The target is a DUF3887 domain-containing protein from Bacteroidota, or possibly one domain of it.

Target sequence: MKKYGLQLILFTGLIFTLTQCQSAKKGEEFVNGFFIAIMNQNYEKAVDMIDLPAIGNSTDILQQVQLIGNNPINGQLKRFKKGMGFNTNIKNGVTTVELDYKLTYENGENVVHVVTRDKGDGFKIVSVQ

Starting minibinder: DDYEYDAYDLALEIFSAVMEILMAKERPNGLYDANMRMDGEEEDDGIRFRARFTFSNDDRRVEYELELIIDKDGEIIFFTIKRV

Co-folded model of the target and the binder:
Amino acid sequence: MKKYGLQLILFTGLIFTLTQCQSAKKGEEFVNGFFIAIMNQNYEKAVDMIDLPAIGNSTDILQQVQLIGNNPINGQLKRFKKGMGFNTNIKNGVTTVELDYKLTYENGENVVHVVTRDKGDGFKIVSVQ
Amino acid sequence: DDYEYDAYDLALEIFSAVMEILMAKERPNGLYDANMRMDGEEEDDGIRFRARFTFSNDDRRVEYELELIIDKDGEIIFFTIKRV
Repeated sequence: MKKYGLQLILFTGLIFTLTQCQSAKKGEEFVNGFFIAIMNQNYEKAVDMIDLPAIGNSTDILQQVQLIGNNPINGQLKRFKKGMGFNTNIKNGVTTVELDYKLTYENGENVVHVVTRDKGDGFKIVSVQ
Repeated sequence: DDYEYDAYDLALEIFSAVMEILMAKERPNGLYDANMRMDGEEEDDGIRFRARFTFSNDDRRVEYELELIIDKDGEIIFFTIKRV
């Protein structure tokens, strides 16, 4: 305790000053919201969270999102867990956040790599692989 | 379980705050592009989180390396930062 007194005080003051400007953490919160929407079967909301131009012209994004939540082989998505890795990049005012998630289904598990991006008007999902 | 999630969240908050400070330091030097990569590894006395910060433009870059250990009580028991 005493061995970290000054450093801890500096950290505590720093954290209070900067906590509301952490776009990297907002990217994680956005991805959590995407999977929560899917688990609640609110697929329309999940589709609204996707950057449709970035994904290209897939003919049915709704179907792809539904397959994340209700896999024909593994069943229904039951929970998700973020991994320990985190990557964020800020270039030309664009924030890109990359995360790994473990998705636990009724009959299996899958690990996906999620990319989300904020171009200045809020985060959108760019990739789930 | 809850300890790993709580430690991860604390580490991410700290490293994100440090990223903001270092961006403010390096932008006047023309280094407008920023990257942070973070991960964690369990150890006997806690979880060791490492982060590498890169600030760059087309011509040059500056890098920082951070380490942080958060113990099972949620306390920071080790912290270093250095320019590499």

All structures and changes in binding here are predictions, not measurements.

## Design 1: position 36

On this prediction, M to L at position 36 would leave binding about the same as for the starting binder, our first reference. This residue sits in the binder's first strand, with a backbone hydrogen bond to target T88. Leucine keeps that bond and the hydrophobic contact with target F86, but loses side-chain contact with T88 as the pose shifts. The reference stands.

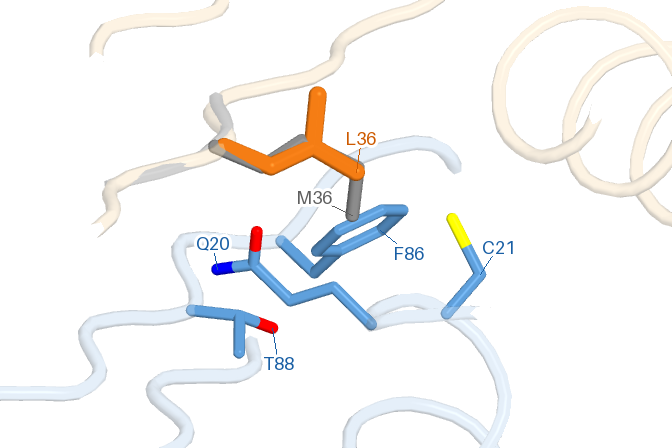
M to L at position 36 near target F86 and T88, with the old side chain gray, the new one orange and target residues blue. Dashes in these pictures mark polar contacts in a single prediction; the text counts only contacts that most of the models share.

## Design 2: positions 34 and 37

If A to Y at position 34 and R to Q at position 37 are tested together, they should come out behind the reference. Both lie in the first strand. Y34 keeps the backbone bond to target I90 and adds side-chain contact, while position 37 still only grazes target F86 and N87. The pose moves, and binder M19 and M23 lose target T88 and I90, respectively. The ring may crowd this end of the interface, though its effect is not isolated. Neither mutation is kept.

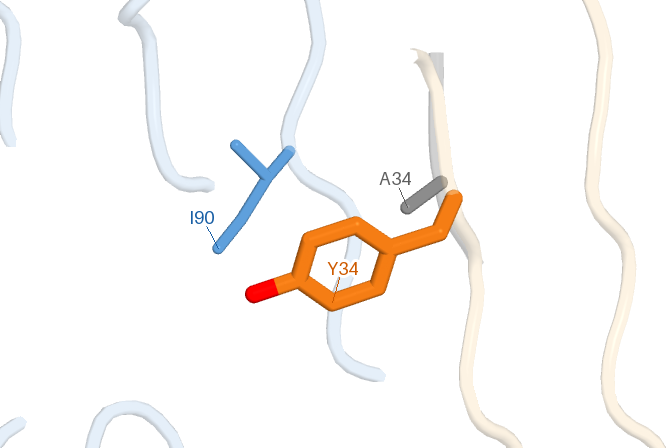
A to Y at position 34, beside target I90.

## Design 3: positions 16 and 20

Effect on affinity of S to Y at position 16 with E to D at position 20: essentially none expected. Both are in the first helix. Where serine touches target Q22, tyrosine reaches A24, K25 and F86 and hydrogen-bonds to E28. The shorter D20 gives up a faint contact with target C21, and binder E4 loses target M84. The ring's wider reach brings no net benefit here, so the reference is unchanged.

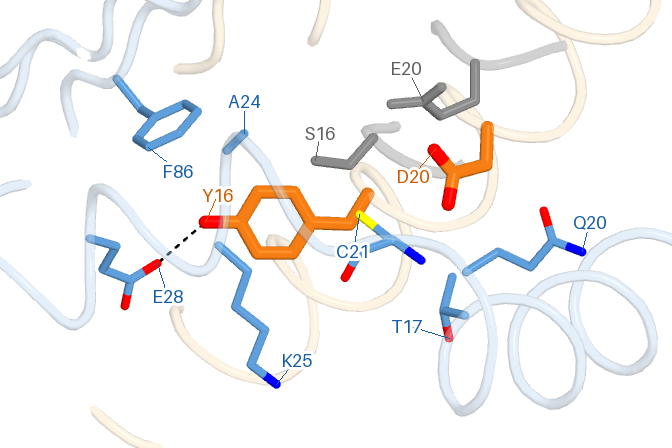
S to Y at position 16 and E to D at position 20, with target C21, A24, K25, E28 and F86.

## Design 4: positions 16 and 36

As long as S to Y at position 16 and M to L at position 36 are both included, the binder is predicted to track the reference closely. Y16 now lies against target C21, A24, F86 and T88, and hydrogen-bonds to T88. Meanwhile, the side chains at binder positions 19 and 36 lose T88, so the ring may largely be replacing existing contacts. The pair is set aside.

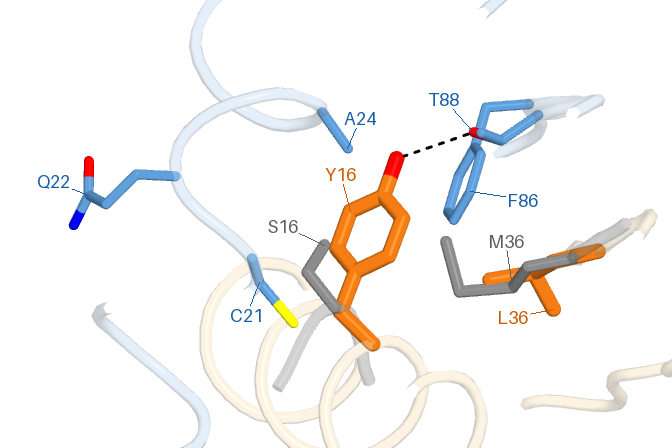
S to Y at position 16 and M to L at position 36, with target C21, A24, F86 and T88.

## Design 5: positions 8 and 38

With Y to Q at position 8 and M to L at position 38, the modelled binder holds the target about as firmly as the reference does. In the first helix, Q8 retains the contact with target M84 but loses K82. In the first strand, L38 keeps its backbone bond to target F86 and adds side-chain contact. An aromatic ring seems dispensable at position 8, at least in this pairing. The reference stays.

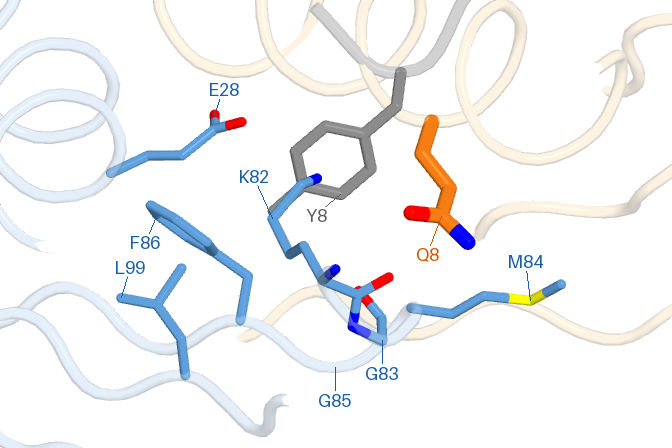
Y to Q at position 8, near target K82, M84 and F86.

## Design 6: positions 13 and 19

Evaluated E to P at position 13 with M to K at position 19. Predicted verdict: a large loss. In the reference, E13 makes a backbone hydrogen bond with target Q22, and M19 rests against target T88 and I90. The mutant cannot be placed reliably, so any explanation is tentative. Proline may disrupt the first helix, and lysine brings charge to a largely nonpolar contact. Both are dropped.

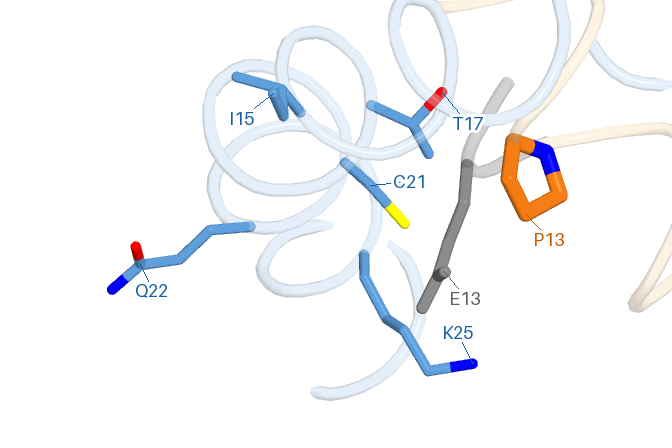
E to P at position 13, near target C21, Q22 and K25.

## Design 7: positions 8 and 38

On this prediction, Y to F at position 8 with M to K at position 38 would make binding much weaker. The reference has Y8 against target K82 and M84, and M38 bonded through its backbone to target F86. The mutant's placement is too uncertain to read contacts from. Since glutamine and leucine are tolerated together here, the cost could come from losing a polar group at 8, putting a charge beside F86, or both. Neither is retained.

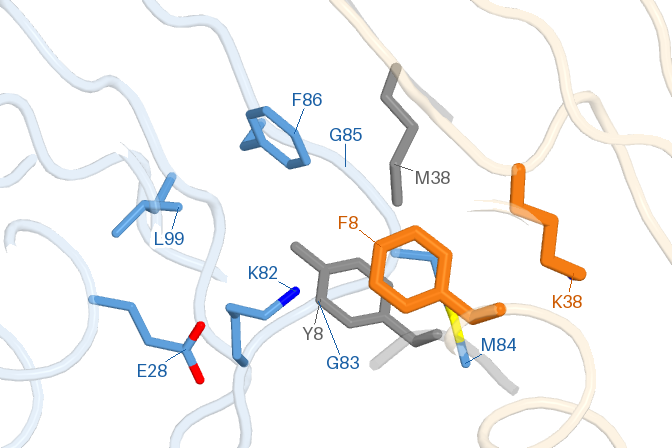
Y to F at position 8 and M to K at position 38, with target K82, M84 and F86.

## Design 8: positions 12 and 16

If L to S at position 12 and S to Y at position 16 are tested together, they should come out ahead of the reference. L12 lies against target K25 and F86, whereas serine only brushes F86. One helical turn away, Y16 covers target A24, K25, F86 and T88 and hydrogen-bonds to T88. Binder Y8 and M38 also gain side-chain contact with F86. Y16 brings no gain in the designs that retain L12, so the smaller neighbour may let the ring settle better, although S12 is not tested alone. This becomes the reference.

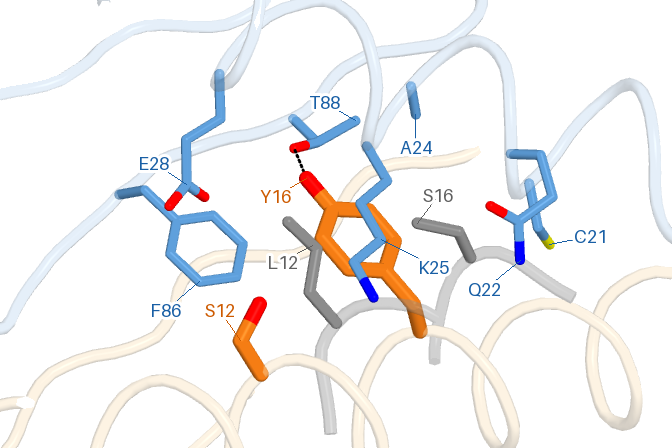
L to S at position 12 and S to Y at position 16, with target A24, K25, F86 and T88.

## Design 9: positions 5 and 33

Expected effect on affinity of Y to F at position 5 with D to Y at position 33: strongly detrimental. Early in the first helix, position 5 loses its slight contact with target K82, and binder E4 loses target M84. In the first strand, Y33 touches target K91 as aspartate does. Removing a negative charge near that lysine may matter, but the contacts do not explain so large a drop. Both mutations are discarded.

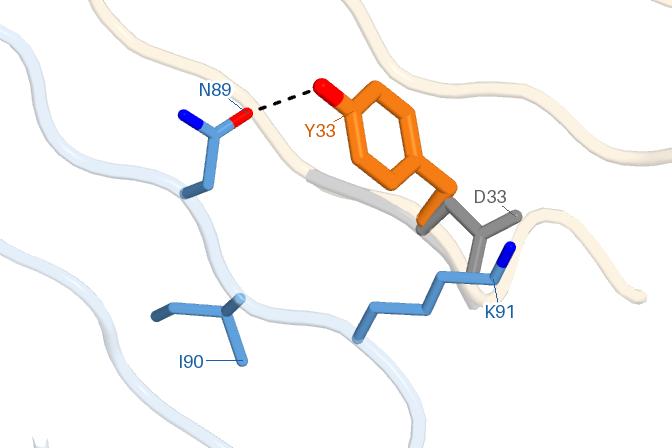
D to Y at position 33 near target N89, I90 and K91, with the old binder laid onto the new pose.

## Design 10: position 27

As long as R to I at position 27 is included, the binder is expected to underperform the reference by a wide margin. Neither side chain makes a steady target contact from this spot in the first helix, so the contacts offer no explanation. A branched hydrophobic residue might disturb the binder's own structure. R27 stays.

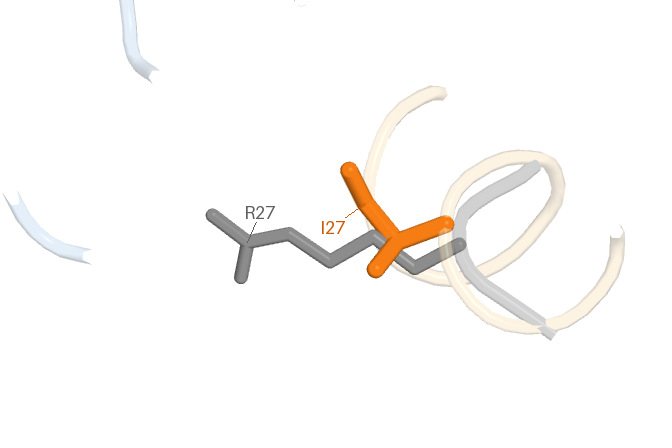
R to I at position 27, with the old binder laid onto the new pose and no target residue close enough to draw.

## Design 11: position 20

With E to K at position 20, the binder is predicted to hold the target about as firmly as before. This helix residue trades contact with target L18 for C21, and binder E4 loses target M84. Neither the glutamate nor the lysine forms a salt bridge with the target, which may be why reversing the charge matters little. E20 is retained.

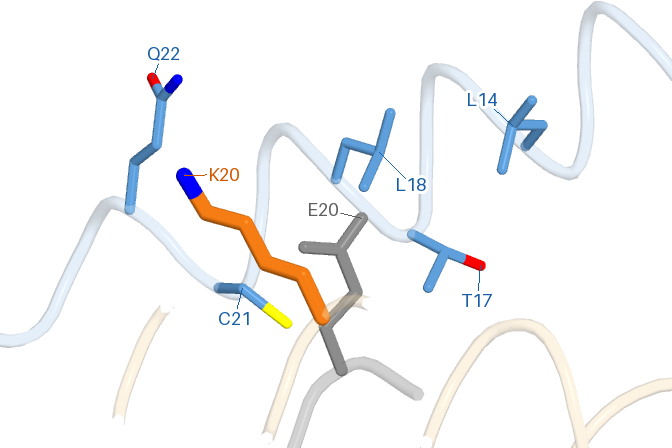
E to K at position 20, near target L18 and C21.

## Design 12: positions 19 and 37

Evaluated M to S at position 19 with R to S at position 37. Predicted verdict: neutral. The helix loses M19's faint contacts with target C21, T88 and I90, while S37 in the strand meets target N87. The pose shifts, bringing binder S12 into a hydrogen bond with target K82 and taking binder Y8 off K82 and F86. Neither long side chain appears essential here, but the reference stands.

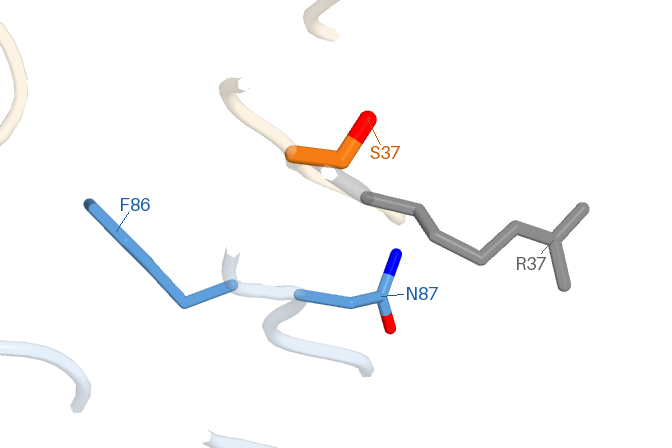
R to S at position 37, beside target F86 and N87.

## Design 13: positions 16 and 34

On this prediction, Y to N at position 16 with A to L at position 34 would make binding weaker. Asparagine gives up the ring's contacts with target A24, K25, F86 and T88, including the hydrogen bond, and only grazes target F16. L34 keeps its backbone bond and adds contact with target I90. As in design 2, a larger residue at 34 accompanies a shifted pose in which binder M23 loses I90. Either mutation could be responsible, and neither is kept.

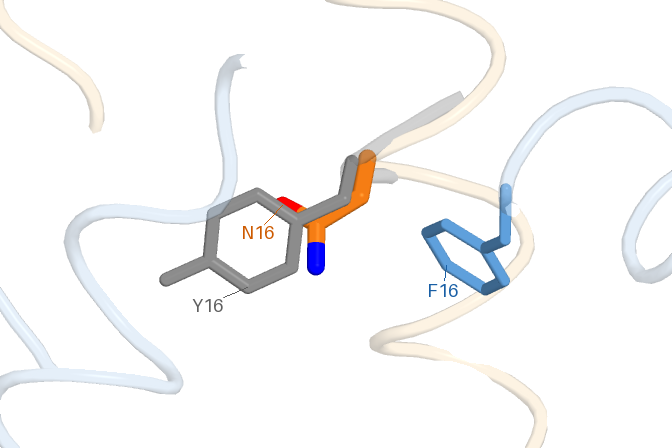
Y to N at position 16 near target F16, with the old binder laid onto the new pose.

## Design 14: position 13

If E to D at position 13 is tested, it should come out ahead of the reference. Both acids form a salt bridge from the first helix to target K25. With aspartate, binder S12 also hydrogen-bonds to K25, binder Y8 hydrogen-bonds to target E28, and binder A17 touches target I15. The shorter side chain may draw the helix into a closer fit. The gain belongs to this single mutation, and the design becomes the reference.

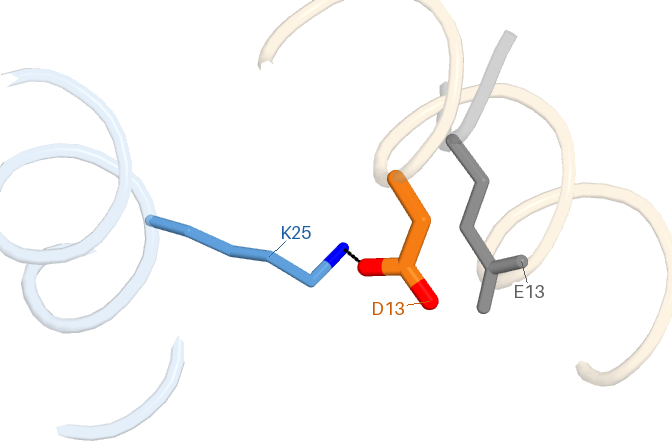
E to D at position 13, beside target K25.

## Design 15: positions 12 and 19

Expected effect on affinity of S to A at position 12 with M to L at position 19: detrimental. Alanine touches target F86 but has no hydroxyl to continue the hydrogen bond with K25. Further along the helix, L19 loses target C21 and only skims I90. Both the polar bond and methionine's reach could matter, and this design cannot separate them. S12 and M19 stay.

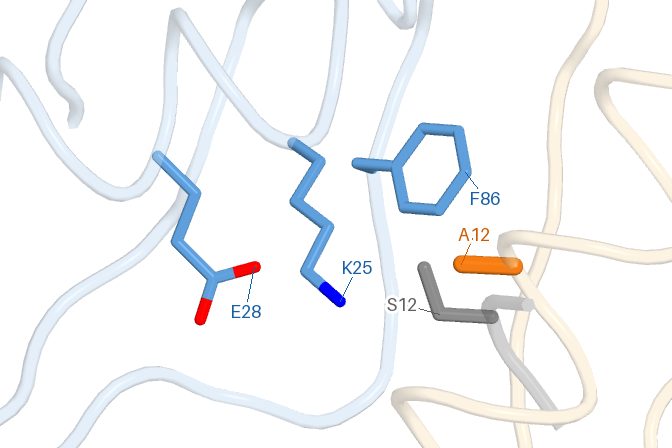
S to A at position 12, near target K25, E28 and F86.

## Design 16: positions 8 and 36

As long as Y to R at position 8 and M to I at position 36 are both included, the binder is predicted to outbind the reference. Arginine replaces tyrosine's hydrogen bond to target E28 with a salt bridge, and hydrogen-bonds to the backbone of target G83 and M84. These may outweigh its closeness to positively charged target K82 and its lost contact with F86. I36 keeps the backbone bond and touches target T88 as well as F86. Binder S12 loses its bond to target K25. The pair shares the credit and enters the reference.

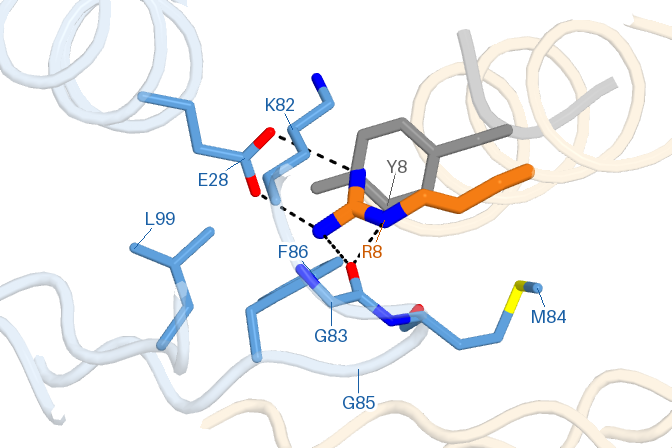
Y to R at position 8, with target E28, K82, G83 and M84.

## Design 17: positions 8 and 20

With R to Y at position 8 and E to D at position 20, the modelled binder holds the target less firmly. Tyrosine hydrogen-bonds to target E28 and K82, but lacks arginine's salt bridge and bonds to the loop backbone. D20 keeps contact with target C21, yet loses T19 and the hydrogen bonds to the backbone of target Q20 and C21. Both positions give up polar interactions, so either may contribute. The reference is unchanged.

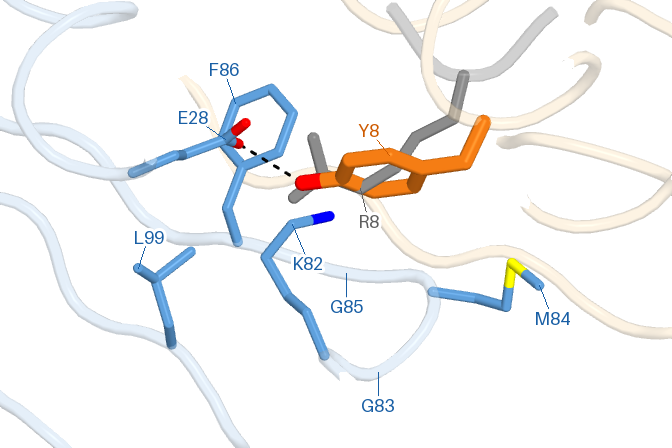
R to Y at position 8, near target E28, K82, G83 and M84.

## Design 18: positions 36 and 38

Evaluated I to S at position 36 with M to I at position 38. Predicted verdict: a loss. Both strand residues keep their backbone bonds, and I38 touches target F86 as methionine does. Serine, however, gives up the side-chain contacts with target F86 and T88, and binder Y16 comes away from T88. Lost hydrophobic bulk at 36 is a plausible cause, though it is not isolated. Neither mutation is carried forward.

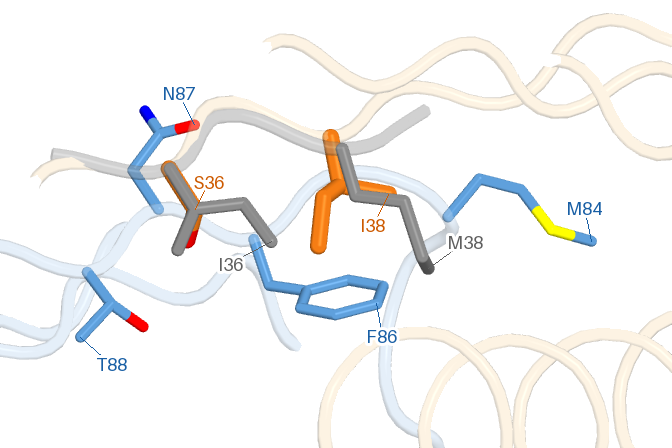
I to S at position 36 and M to I at position 38, with target F86 and T88.

## What the predictions favor

Design 16 is the best overall and is predicted to bind far better than the start, with a confidently modelled interface. It carries Y to R at position 8, L to S at position 12, E to D at position 13, S to Y at position 16 and M to I at position 36.

Final sequence: DDYEYDARDLASDIFYAVMEILMAKERPNGLYDANIRMDGEEEDDGIRFRARFTFSNDDRRVEYELELIIDKDGEIIFFTIKRV

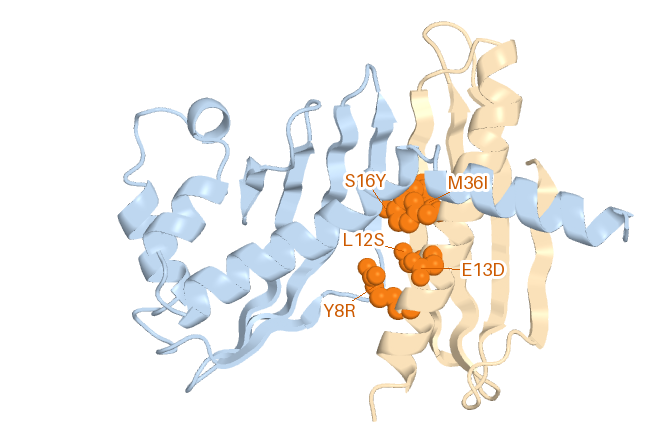
The final complex, with the target pale blue, the binder pale orange and side chains that differ from the start as orange spheres.

The predictions favor a binder strand whose positions 34, 36 and 38 pair through their backbones with target I90, T88 and F86. Position 34 seems best left small, while 36 and 38 suit hydrophobic side chains against F86.

Along the helix, they favor tyrosine at 16, covering target F86 and bonding to T88, together with a small serine at 12. Complementary charges surround this core: binder R8 meets target E28, D9 meets K82, and D13 meets K25. In the final model, binder E20 also reaches the backbone of target Q20 and C21, and binder R27 hydrogen-bonds to Q20.

The clearest change to avoid is isoleucine at 27. Proline at 13, lysine at 19 or 38, phenylalanine at 5 or 8, tyrosine at 33, bulk at 34, asparagine at 16 and serine at 36 also warrant caution, although each appears only alongside another mutation in a design predicted to bind more weakly.